Substitutions in a minibinder against a Pseudomonas replication protein

The binder covered a loop-rich surface of a Pseudomonas replication protein, where exposed aromatic rings lay among basic side chains and neighbouring strands and helices added polar groups. All structures and outcomes here were computed rather than measured, so every effect on binding is a prediction.

Target sequence: MAYRFSKLPTGWTRTTGCDLGAFKAGGQAGTSIAALKCLLAVSLQADFHTRTAAVSYNDFELLTGLSRPMISKGLRMLADMQILTIAGDHAHRYTVNEVGDNYWAKLPFDLLRLRLKELGNRGAIRLAALKIYVILIARRSNKFDWTALTYEQIVEHTGVRRADVRAGLSELYSIGLLHADMVHPEDGKPAFRAYFIRGLTVADPRLGKVPDAV

Starting design, 93 residues: MSFFQDLQETLTLEQLARVAALAMYALQMNYSAKETKKLAEKGMKDKDLKKKIDKAMKKHEKEVKKLMSSKKGKEKLLDKFQLLENKVDEKEQ

Predicted structure:
């Protein structure tokens, strides 16, 4: 049985000017965290086909643990970056835009709804954690609950400082969104670290669990 | 006609999704084209799919070898297979 999932459009992560590198740390870290948390919250609530959700500020607070002013700042940042469309002044409706090619990834609906608010809302390491979570999900086959990015690839795709990657991953481990394990391929190939996204099942492993079958 | 166009025209949607997932795995593991084919033979029970993949790999050997020869080329392949997988998976929703 497959776990419930939501659609996260991820084309923006591959688009110059609005990719994960545009979510700046330092004095803007709080706003960047708020933006990414709100994007995930909208994506969790959105219809698969329309990518549109009705999300109240109360719902945002429950899902993200953010204050109302920070939710407003985060949503504005996403709209300015063209990642999100805020529909009028009625019913608090949001659309997650398809930016560039129509890449998308499965979000673990039940687990992420529970755990997103457990990540703190301040600092470069919490921002790094969110960026890493998004990129690991975005660069994963939807057929698998894991991916294997190197630290170099994580830095390249997120703009996270190399020195912050380990601490960012540790934040995700501690709130139960992710775990890492070493995979030992057959035929003498070196072992590699894989990141397993918790709360997703391997929905259709036609190849078995490819790391296990190799 | 490109390798990707040929796959899309010759495989069923189910077959295409499986090939894309396998290709993404192999590319993340830095497998060669030959190693990827061997992996598919081990994990793939569908003889029709194996035959179609073998034919496509032979037909487009130069294109595939060129892309597999560099880190940048492998990243392009990975991106293309992910987009293909996303398209197929979306139709199934």

Binder helix 5 ran past target R14, Y103, W104 and the loop around R140. Helix 2 lay against target K143, F144, W146 and V210, and helix 3 reached target K189. Substitutions always refer to the binder, and each variant was built on and compared with the best design so far.

A17S, L78F and D89E together gave a predicted gain. In helix 2, the small alanine had only grazed target K143, whereas serine hydrogen-bonded to it. In helix 5, L78 had lacked a steady partner, but F78 rested against target R139 and R140, whose flat guanidinium groups and long stems suit an aromatic ring. The longer E89 kept the contact with target W104 and added a salt bridge to target K106. Any of these could have contributed, and all three were carried forward.

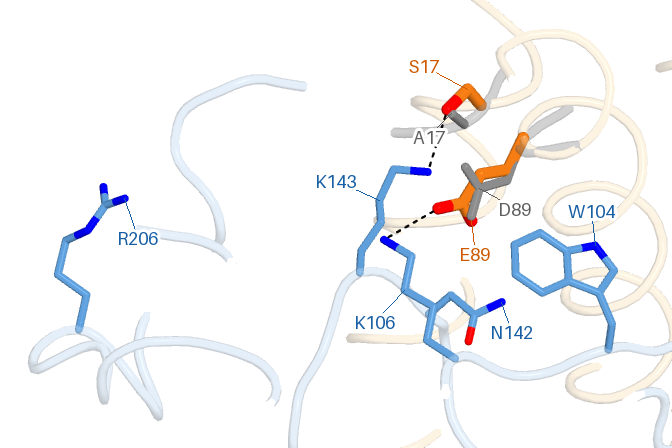
D89E and A17S near target W104, K106 and K143, with old side chains in gray, new ones in orange and target residues in blue. Dashes in these pictures mark polar contacts in a single prediction; a bond that most other predictions lack is treated as absent in the text.

E35R, Q82F and E90Q were strongly disfavored by the calculation. No reliable complex emerged, so only the old contacts offered clues. Q82 had hydrogen-bonded to target R14 and the backbone of target A138 and R140, which a phenyl ring cannot do. The other substitutions reversed the charge paired with target K189 and neutralized the one paired with target K7.

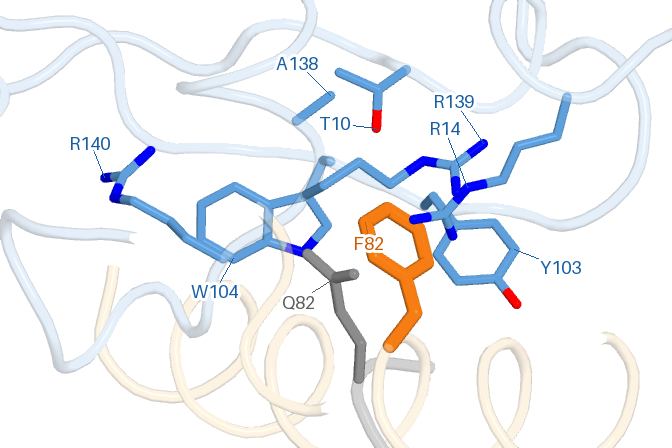
Q82F laid onto the earlier design's pose, near target R14, Y103, A138 and R140.

With Y25F and K72E, predicted binding was essentially unchanged, and neither was kept. Removing the hydroxyl at position 25 in helix 2 cost the hydrogen bond to the backbone of target K209, but the ring stayed against target F144 and V210 and met target W146. Reversing the charge at 72 in helix 5 broke a salt bridge with target E156. New contacts, including a salt bridge from binder K42 to target E186, may have compensated.

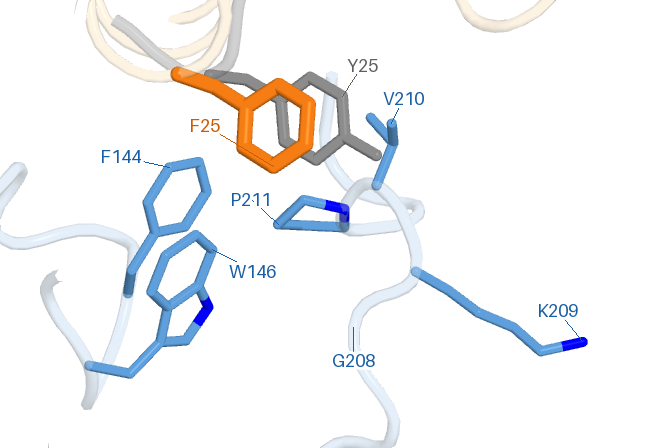
Y25F among target F144, W146, K209 and V210.

A large predicted loss followed Y25F, F78Y and D79E, and the binder could not be placed with confidence. Because Y25F had just been tolerated, the helix 5 substitutions were the likelier cause. D79 had formed salt bridges with target R14 and R139, and extra length may have misplaced its carboxylate. Alternatively, a hydroxyl on the ring at 78 may have fitted poorly beside the target arginines.

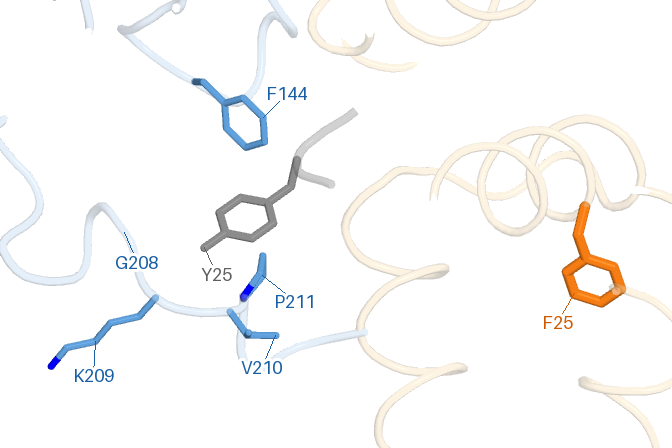
Y25F laid onto the earlier design's pose, near target F144, K209, V210 and P211.

The modelled interaction got much weaker with E75D, L83M and E85Y, all in helix 5. The shorter D75 lost the hydrogen bond to target Q153, and M83 touched target N102 instead of D101 and Y103. E85 had hydrogen-bonded to target S141 and the backbone of target N142, whereas the bulky tyrosine merely leaned on the latter residue. New contacts with target V214 apparently did not offset these losses.

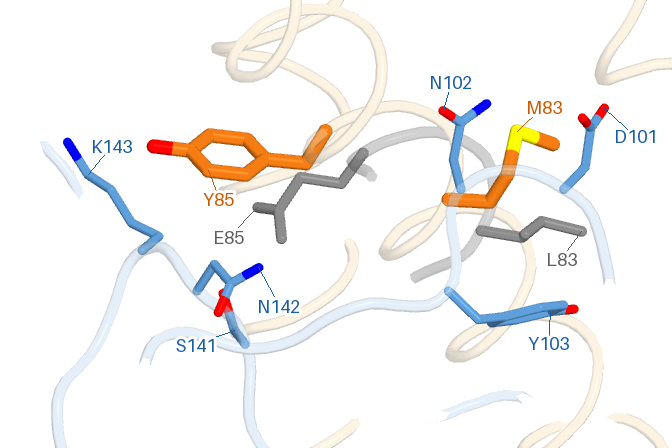
E85Y and L83M near target D101, N102, Y103, S141 and N142.

The variant with M29F and E90Y was expected to be a far weaker binder, and its placement was uncertain. The flexible M29 of helix 2 had fitted against target P185 and F192, where a rigid ring might be harder to accommodate. Tyrosine at 90 removed the acid that had paired with target K7 and put extra bulk beside target F48.

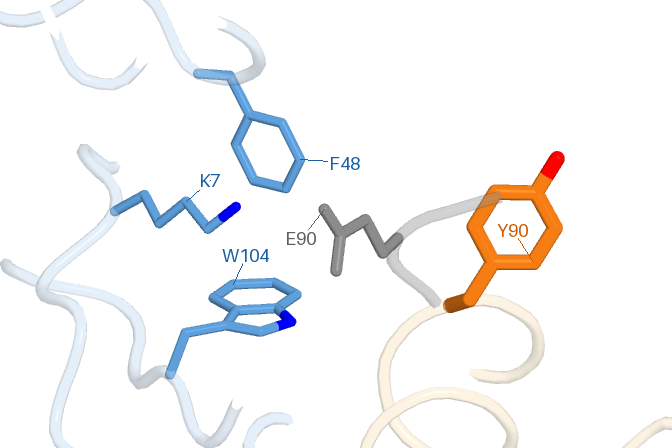
E90Y laid onto the earlier design's pose, near target K7, F48 and W104.

L22F, E75N and F78Y sharply reduced predicted binding. The binder shifted, and none of the new side chains found a steady partner. Gone were the light touch of L22 on target P211, the hydrogen bond from E75 to target Q153 and the ring's contact with target R139 and R140. F78Y had now appeared in two large losses, though always with other substitutions.

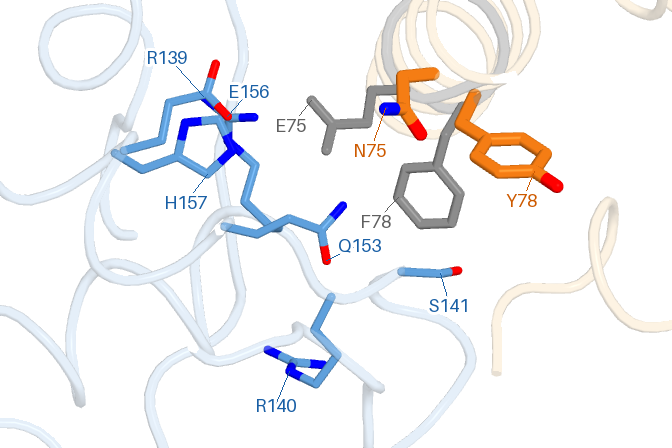
E75N and F78Y near target R139, R140, Q153 and E156.

Y31M and E75D made little difference to predicted binding and were not retained. The loop residue Y31 had hydrogen-bonded to target D187 and lain against target K189, which methionine only brushed. D75 gave up the hydrogen bond to target Q153 but also no longer sat close to the like charge of target E156, perhaps an even trade. This suggested that L83M or E85Y had driven the earlier loss involving E75D.

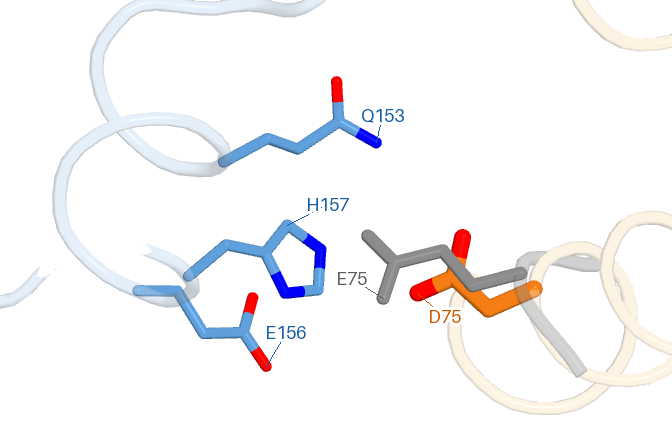
E75D beside target Q153, E156 and H157.

The calculation heavily disfavored N86S with E90D and yielded no dependable binding mode. Both shortened side chains in helix 5. N86 had lain against target W104 and hydrogen-bonded with its backbone, while E90 had reached target K7 and F48. Shortening both at once may have left this end of the helix poorly supported.

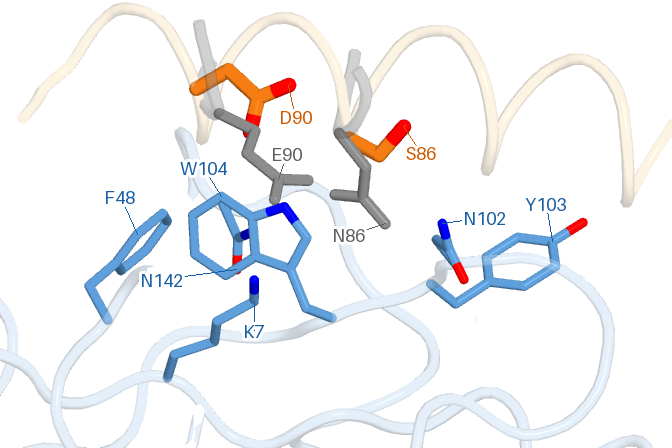
E90D and N86S laid onto the earlier design's pose, near target K7, F48 and W104.

F78M and L83M produced a predicted loss. M78 made only marginal contact with target R139, suggesting that a flexible chain could not replace the ring's broad face. M83 still touched target D101 and Y103, but backbone hydrogen bonds from binder D79 to target Y103 and binder N86 to target W104 disappeared as N86 gained contacts with target N102 and N142.

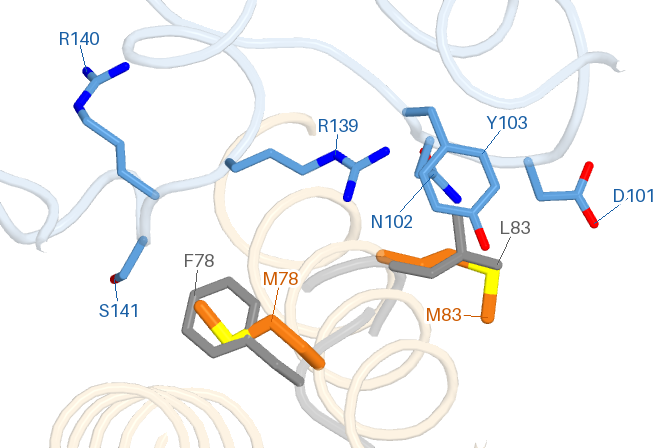
L83M and F78M near target D101, Y103, R139 and R140.

With L22A and N86F, the modelled interaction became far weaker. A22 lost an already faint contact with target P211. F86 still lay against target W104, but the hydrogen bonds were gone and the binder shifted, separating its Y25 from target K209. Ring contact alone seemed a poor replacement for the polar pairing.

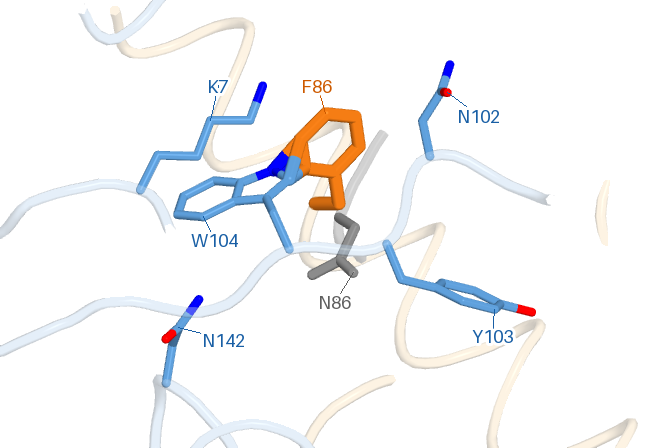
N86F near target N102, Y103, W104 and N142.

L39M, G43S and D79I led to a large predicted loss, with no trustworthy arrangement of the complex. In helix 3, L39 had rested on target V210, and G43 had skimmed target D212 and V214. Isoleucine at 79 could not keep the salt bridges with target R14 and R139, a plausible cause that was not tested separately.

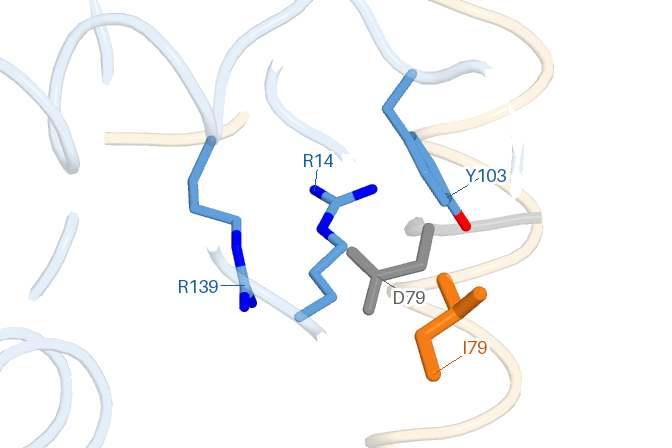
D79I laid onto the earlier design's pose, near target R14, Y103 and R139.

A20V and L39F improved predicted binding. Position 20 in helix 2 had no steady target contact before or after, while F39 offered a larger hydrophobic face to the same partner, target V210. Binder M29 moved from target F192 to W146 and V183, and binder N30 gained a backbone hydrogen bond to target K189 as binder Y31 lost contacts. Better packing within the binder was possible, but the contacts did not establish the cause. Both substitutions joined the best design so far.

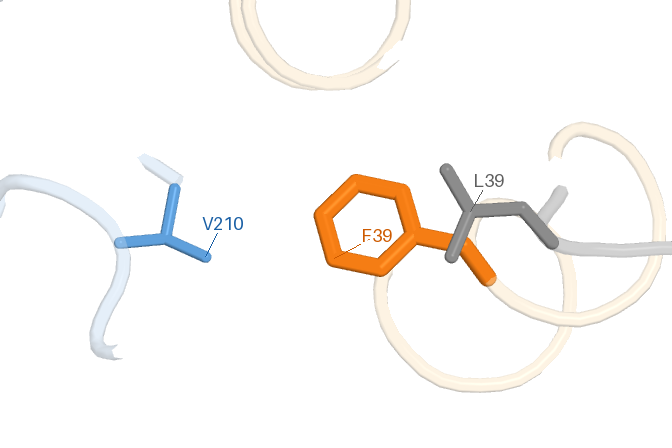
L39F beside target V210.

The variant carrying Y25F, E75D and E90D was expected to be a weaker binder. Hydrogen bonds to the target's K209 backbone and Q153 were lost again. D90 kept the salt bridge with target K7 but exchanged target F48 for W104. Since the first two substitutions had each been tolerated in other combinations, E90D or accumulated small losses may have been responsible.

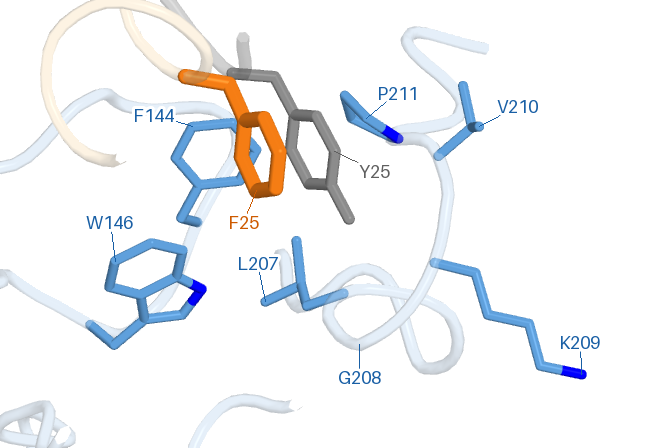
Y25F among target F144, W146, K209 and P211.

Predicted binding was reduced by M29Q, N86S and E89L. The polar Q29 met target F192 instead of the largely hydrophobic patch of target W146, V183 and P185. S86 preserved the backbone hydrogen bonds with target W104 but no longer nestled against that residue. L89 stayed on target W104 yet could not keep the hydrogen bond to target N142 or the salt bridge that E89 had by then formed with target K143.

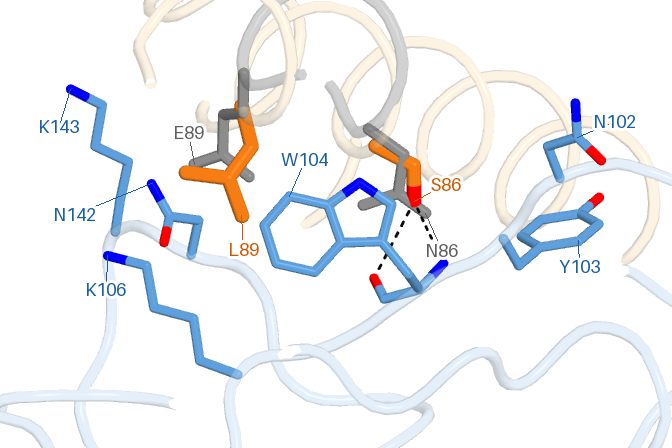
N86S and E89L near target Y103, W104, N142 and K143.

The best design overall carried A17S, A20V, L39F, L78F and D89E. It was favored over the start by the calculation, and its interface was modelled with confidence.

Final design: MSFFQDLQETLTLEQLSRVVALAMYALQMNYSAKETKKFAEKGMKDKDLKKKIDKAMKKHEKEVKKLMSSKKGKEKLFDKFQLLENKVEEKEQ

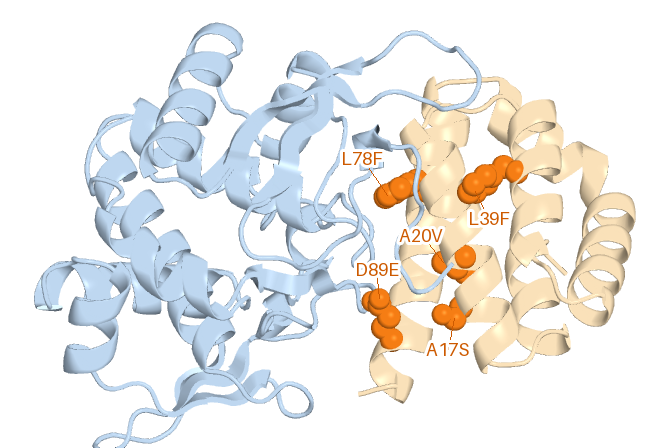
The whole final complex, with the target in pale blue, the binder in pale orange and side chains that differ from the start as orange spheres.

For this target, the predictions favored a mainly polar, acidic face on binder helix 5: aspartate at 79 and glutamine at 82 for target R14, glutamate at 85 for target S141, asparagine at 86 for target W104, and glutamates at 89 and 90 for nearby target lysines. They also favored phenylalanine at 78 against the target arginines, leucine at 83 on target Y103, methionine at 29 by target W146, and aromatic rings at 25 and 39 on target V210. Binder positions 31, 72 and 75 and the hydroxyl at 25 appeared more forgiving. The predictions argued against bulky or hydrophobic replacements for the polar residues of helix 5, shorter side chains at 86 and 90, and tyrosine or methionine at 78. Because substitutions were always tested in groups, each of these preferences remained an inference.